An antibody Fv against the putative nitrogen fixation protein NifT

The starting design was an antibody Fv that sat mainly on loops of the putative nitrogen fixation protein NifT from Gammaproteobacteria. Every structure and binding effect described here was computed, not measured.

Target: MANIILRQRADGMHCYIAKKDLEAKVTFLEFDRPDYWGGRIELESGQDWFIAPLTARPAFPVTLRAKKCES

Starting design: VH: QVQLVQSGAEVKKPGSSVKVSCKASGYTSTRVLMNWVRQAPGQGLEYLGIIPFYYGDTNYNEKFKGRVTITADKSTSTAYMELSSLRSEDTAVYYCARQEIGRYLTLEADWVWGQGTMVTVSS VL: DVVMTQSPLSLPVTLGQPASISCRSSQSLLYSNGDLFLYWFQQRPGQSPRRLIYQASNRFSGVPDRFSGSGSGTDFTLKISRVEAEDVGVYYCMQSLQQPYTFGQGTKLEIK

Binder residues carry H: or L: for the heavy or light chain, and target residues have no prefix. Numbering is sequential along each chain.

CDR-H1 lay against Phe31 and Tyr36, while CDR-H2 covered the stretch from Phe50 to Thr55. In CDR-H3, H:Ile101 rested on Arg33 and Tyr36, and H:Gln99 hydrogen-bonded to Asp35. L:Tyr31, L:Phe37 and L:Leu97 gathered around Pro34. Each trial was built on and compared with the reference, the best design up to that point.

Trial 1 changed H:arginine 31 to tyrosine, L:tyrosine 31 to tryptophan and L:serine 32 to alanine. Predicted affinity fell relative to the reference. H:Tyr31 kept Phe31 and added Tyr36. The tryptophan covered the same residues as the old tyrosine, but its hydrogen bond went to the backbone of Asp32, and the alanine gave up a marginal contact with Arg57. Larger rings brought no net benefit in this combination.

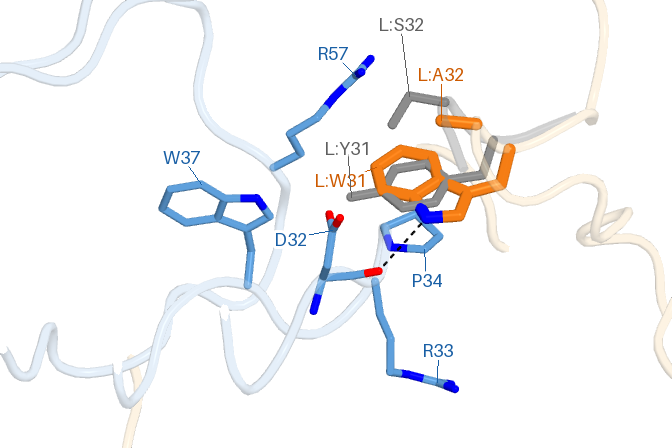
L:tyrosine 31 to tryptophan and L:serine 32 to alanine, with old side chains gray, new ones orange, and target residues including Asp32, Pro34 and Arg57 blue. Here and below, any dashes link polar atoms that lie close in one sampled model; the description keeps to bonds found in a majority of the models.

Trial 2 changed H:isoleucine 101 to leucine, L:tyrosine 31 to valine and L:serine 32 to valine. The computed verdict on binding was strongly unfavorable. The Fv could not be placed reliably, so its new contacts were unknown. Valine cannot supply the tyrosine's hydrogen bond to Asp32, which may have contributed.

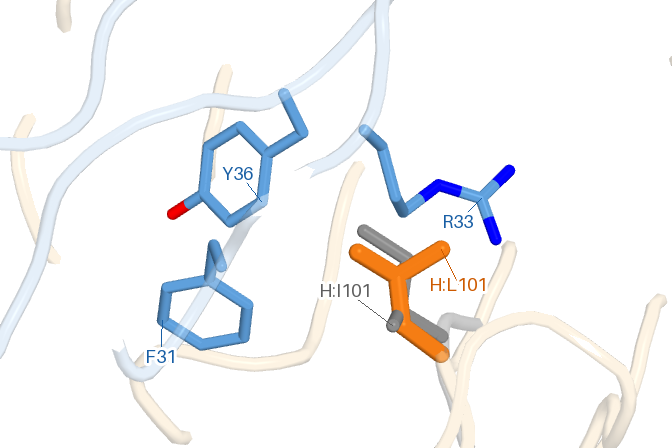
H:isoleucine 101 to leucine, with Phe31, Arg33 and Tyr36.

Trial 3 changed L:phenylalanine 37 to tyrosine in CDR-L1. This was predicted to improve binding, and the variant became the reference. Both rings lay against Pro34, and the only new feature was H:Glu108 approaching the similarly charged Asp35. A hydroxyl may suit this polar loop, but the contacts did not explain the gain.

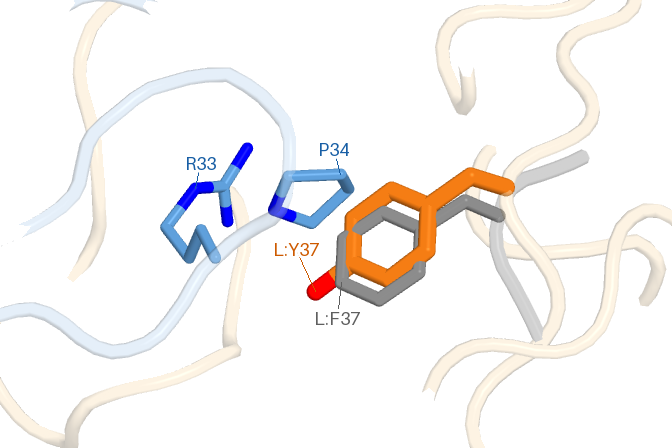
L:phenylalanine 37 to tyrosine, with Arg33 and Pro34.

Trial 4 changed H:isoleucine 101 to tryptophan, H:leucine 105 to tyrosine and L:asparagine 33 to histidine. Modelled binding was far worse than the reference's. The isoleucine had met Arg33 and Tyr36, the leucine had met Glu30, and the asparagine had grazed Asp32. Three larger side chains may have crowded that loop, though no dependable structure emerged to check this.

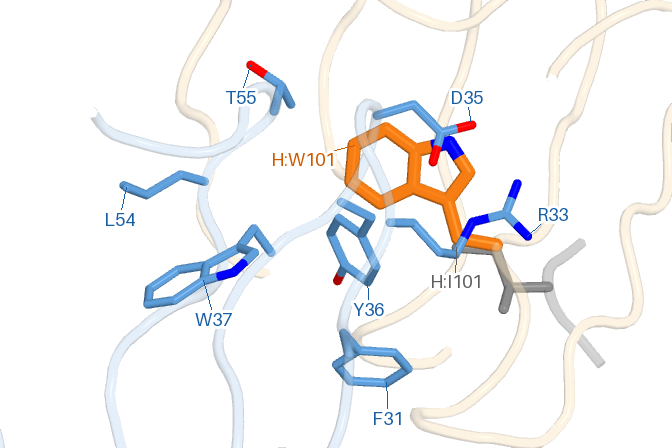
H:isoleucine 101 to tryptophan, overlaid on the earlier pose, with target residues including Phe31, Arg33 and Tyr36.

Trial 5 changed H:tyrosine 55 to phenylalanine, H:leucine 107 to tryptophan and L:tyrosine 31 to lysine. The predicted effect was to weaken binding. H:Phe55 preserved the packing on Phe50, Ala52 and Pro53, but H:107 lost its backbone hydrogen bond to Arg33. The lysine gave up the bond to Asp32 and put a positive charge beside Arg57, a plausible source of repulsion.

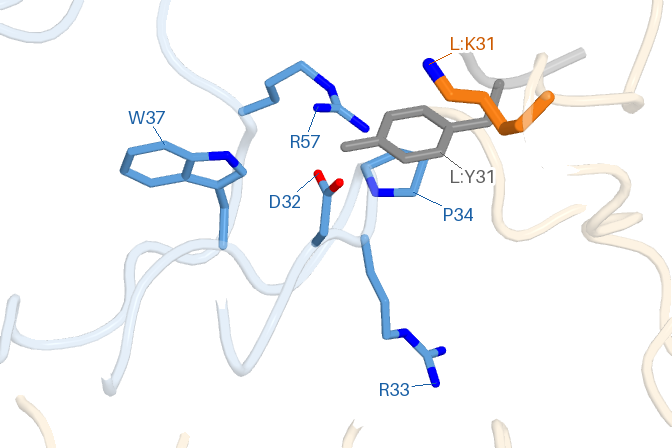
L:tyrosine 31 to lysine, with target residues including Asp32, Pro34 and Arg57.

Trial 6 changed H:isoleucine 50 to serine in CDR-H2. Computed affinity dropped sharply. The isoleucine had rested against Thr55, whereas serine made no lasting contact. The Fv shifted, taking H:Pro52 off Thr55 and H:Thr30 and H:Leu33 off Tyr36, and new contacts with Phe28 and Phe31 did not compensate. Nonpolar bulk here seemed to help seat the heavy chain.

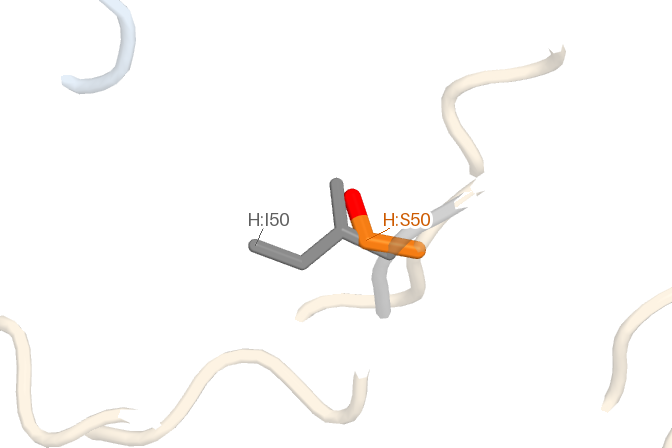
H:isoleucine 50 to serine, with the old binder overlaid on the new pose and no target residue near enough to draw.

Trial 7 changed H:isoleucine 101 to methionine, L:tyrosine 31 to histidine and L:serine 32 to leucine. The binding prediction was strongly unfavorable. Again there was no trustworthy placement. Both the isoleucine and the tyrosine had packed against Arg33, so replacing them together may have loosened the hold on that loop.

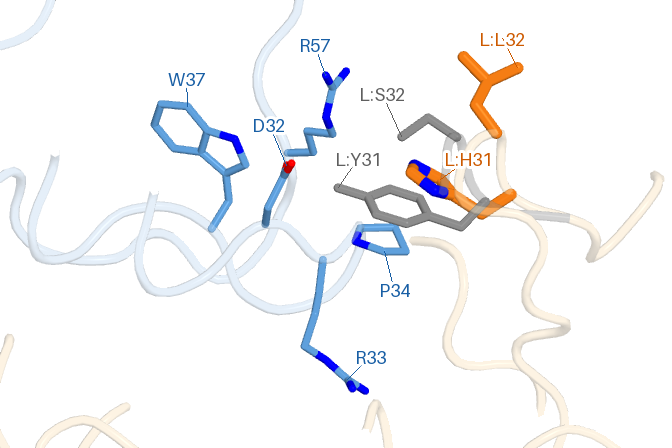
L:tyrosine 31 to histidine and L:serine 32 to leucine, with target residues including Asp32, Arg33 and Arg57.

Trial 8 changed H:methionine 34 to phenylalanine, H:alanine 109 to glutamate and L:leucine 97 to tyrosine. Together they were predicted to improve binding, and all three entered the reference. Where the alanine had made no stable contact, H:Glu109 formed a salt bridge with Arg33. L:Tyr97 took over the leucine's place on Pro34, and H:34 stayed off the target. The pose moved, gaining heavy-chain hydrogen bonds to Glu30 while losing some contacts with Tyr36 and Thr55. The charge pairing looked helpful, but was not tested alone.

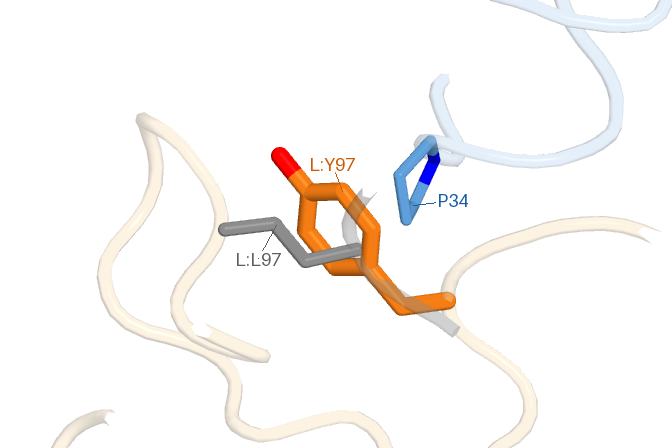
L:leucine 97 to tyrosine, with Pro34.

Trial 9 changed H:isoleucine 101 to valine, H:glycine 102 to proline and H:tryptophan 111 to phenylalanine, all in CDR-H3. Expected binding was worse than the reference's. Valine retained Phe31 and Arg33, proline just brushed Arg33, and H:111 remained out of contact. The H:Glu109 salt bridge disappeared, however, perhaps because the loop had been reshaped.

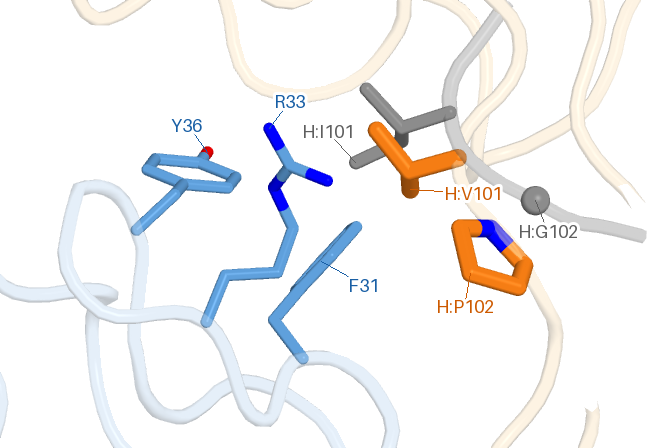
H:isoleucine 101 to valine and H:glycine 102 to proline, with Phe31, Arg33 and Tyr36.

Trial 10 returned L:tyrosine 97 to leucine. This greatly weakened predicted binding. Either side chain reached Pro34, but with leucine, L:Tyr37 lost Arg33 and L:Gln99 lost its hydrogen bond to the Asp35 backbone. The lone reversion showed that the tyrosine mattered in this background. Aromatic rings pack well against proline, and this one may also have steadied its neighbours.

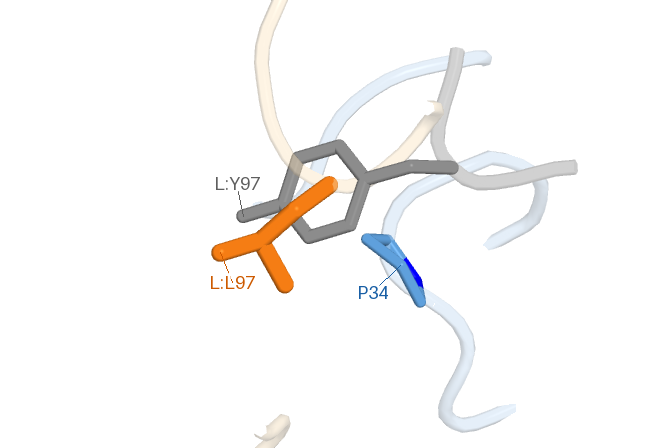
L:tyrosine 97 to leucine, with Pro34.

Trial 11 changed H:isoleucine 101 to valine, H:glycine 102 to proline and L:tyrosine 101 to arginine. Predicted affinity stayed about level, and the reference was retained. In CDR-L3, the arginine replaced a hydrogen bond and packing at Asp35 with a salt bridge. The heavy chain gave up its Glu30 bonds and regained contacts with Tyr36 and Thr55. Since trial 9 shared both heavy-chain edits, either adding the arginine or keeping H:Trp111 could explain the difference between them.

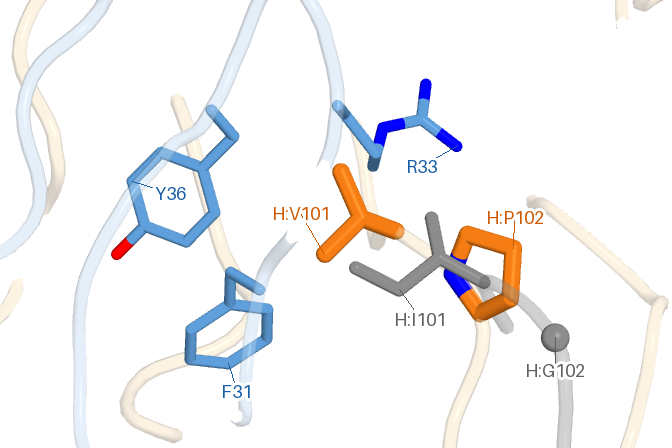
H:isoleucine 101 to valine and H:glycine 102 to proline, beside Phe31, Arg33 and Tyr36.

Trial 12 changed H:proline 52 to alanine, H:leucine 105 to proline and L:tyrosine 101 to arginine. The computed verdict was favorable, and this became the reference. The alanine only skimmed Tyr36, where proline had packed, H:105 stayed off the target, and the arginine scarcely reached Asp35. The benefit may have been indirect, as H:Thr30 and H:Leu33 returned to Tyr36 and H:Ile50 to Thr55. Yet trial 11 made a similar shift without a gain, so the explanation was incomplete.

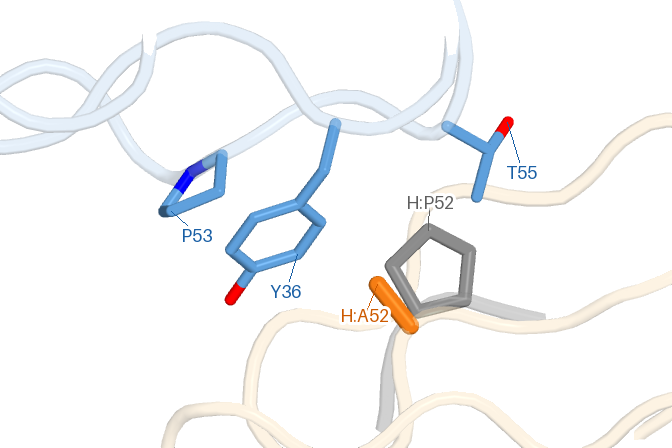
H:proline 52 to alanine, with the old binder overlaid on the new pose beside Tyr36, Pro53 and Thr55.

Trial 13 changed H:arginine 31 to tyrosine, H:leucine 33 to aspartate and H:aspartate 57 to glycine. Modelled binding was poorer than the reference's. The tyrosine again added Tyr36, and H:Asp33 still touched that ring, though a carboxylate is a less natural partner for it than leucine. Glycine surrendered packing on Leu54 and hydrogen bonds to both the backbone and side chain of Thr55, plausibly a substantial cost.

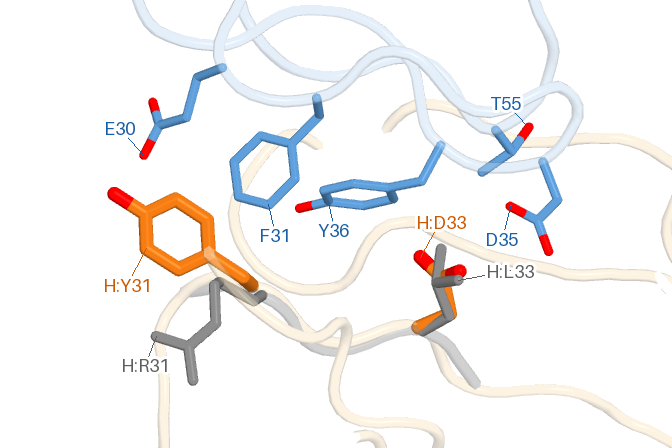
H:arginine 31 to tyrosine and H:leucine 33 to aspartate, with target residues including Phe31 and Tyr36.

Trial 14 changed H:alanine 52 to proline, H:isoleucine 101 to valine and L:tyrosine 97 to leucine. These edits were predicted to impair binding severely. Proline restored packing on Tyr36 and Thr55, and the other two positions kept their partners. But H:Asn59 lost its bond to Thr55, and L:Arg101, while pairing with Asp35, came near the positive Arg33. The result agreed with trial 10 without isolating the leucine.

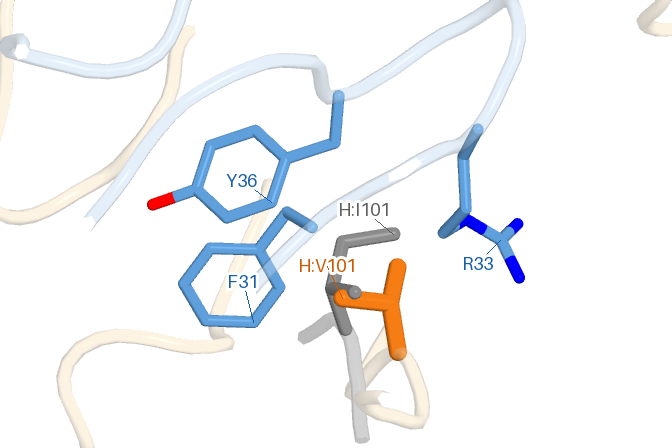
H:isoleucine 101 to valine, with Phe31, Arg33 and Tyr36.

Trial 15 changed H:threonine 30 to aspartate, H:leucine 33 to tyrosine and H:isoleucine 101 to glutamate. The effect was to weaken computed binding greatly. H:Asp30 lost the backbone bond to Tyr36 and sat near the negative Glu30. H:Glu101 paired with Arg33 but left Phe31 and Tyr36, while H:Tyr33 spread across all three. The pose shifted, pulling H:Tyr55 off Ala52 and Pro53. The new salt bridge apparently could not offset the repulsion and lost packing.

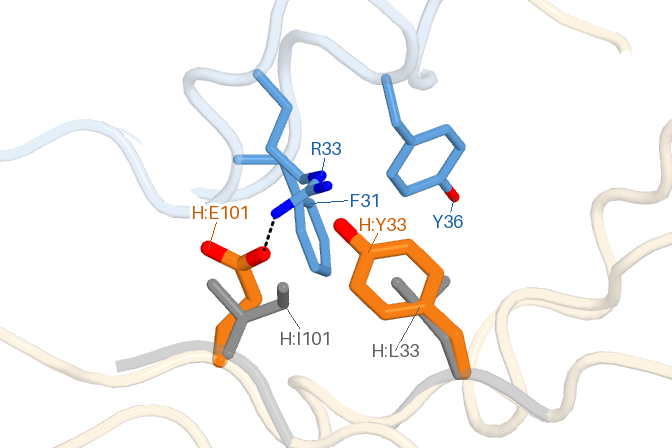
H:leucine 33 to tyrosine and H:isoleucine 101 to glutamate, with the old binder overlaid on the new pose beside Phe31, Arg33 and Tyr36.

Trial 16 changed H:asparagine 59 to serine, L:tyrosine 37 to leucine and L:glutamine 99 to leucine. Predicted affinity fell. Serine still hydrogen-bonded to Thr55, so the light-chain losses seemed the likelier cause. L:Leu37 held Pro34 but no longer Arg33 or Asp35, and L:Leu99 could not reproduce the glutamine's bond to the Thr55 backbone.

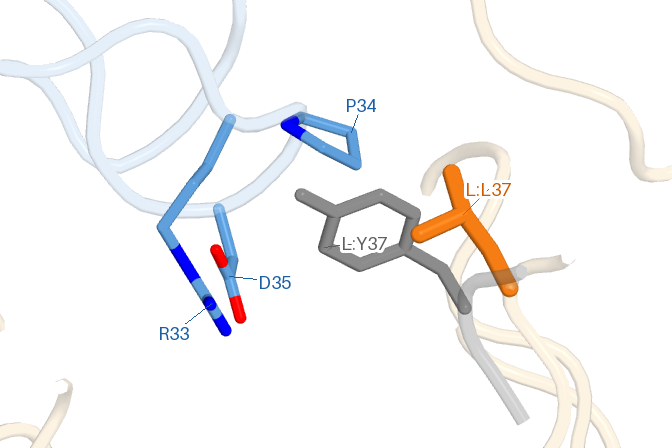
L:tyrosine 37 to leucine, with Arg33, Pro34 and Asp35.

The best design was that of trial 12, with a confidently modelled interface and far better predicted binding than the start. It carried L:Tyr37 from trial 3; H:Phe34, H:Glu109 and L:Tyr97 from trial 8; and H:Ala52, H:Pro105 and L:Arg101 from trial 12.

Final design: VH: QVQLVQSGAEVKKPGSSVKVSCKASGYTSTRVLFNWVRQAPGQGLEYLGIIAFYYGDTNYNEKFKGRVTITADKSTSTAYMELSSLRSEDTAVYYCARQEIGRYPTLEEDWVWGQGTMVTVSS VL: DVVMTQSPLSLPVTLGQPASISCRSSQSLLYSNGDLYLYWFQQRPGQSPRRLIYQASNRFSGVPDRFSGSGSGTDFTLKISRVEAEDVGVYYCMQSYQQPRTFGQGTKLEIK

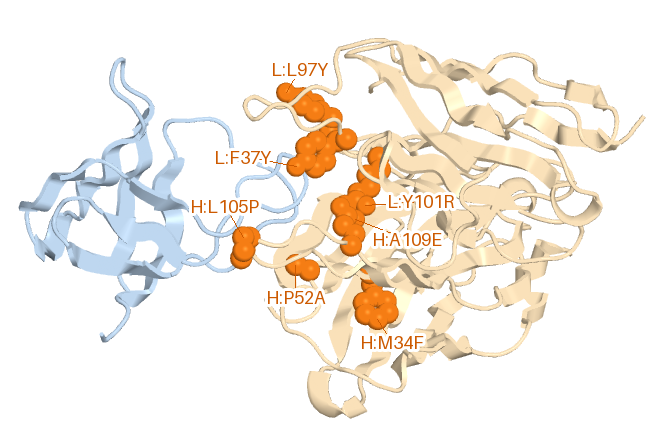
The final complex, with the target pale blue, the binder pale orange and side chains differing from the start as orange spheres.

The predictions favored a binder that held both the Phe31 to Tyr36 loop and the stretch around Thr55. Single edits gave the clearest support, for tyrosines at L:37 and L:97 against Pro34 and for isoleucine over serine at H:50 against Thr55. Combined edits suggested, less firmly, keeping L:Tyr31 by Asp32 and Arg57, a beta-branched nonpolar residue at H:101 against Phe31, Arg33 and Tyr36, an acid at H:109 for Arg33, and hydrogen-bonding side chains at H:57, H:59 and L:99 for Thr55. The predictions went against designs that traded the tyrosines around Pro34 for aliphatic residues, stripped side chains away from Thr55, or placed a positive charge by Arg57 or a negative one by Glu30.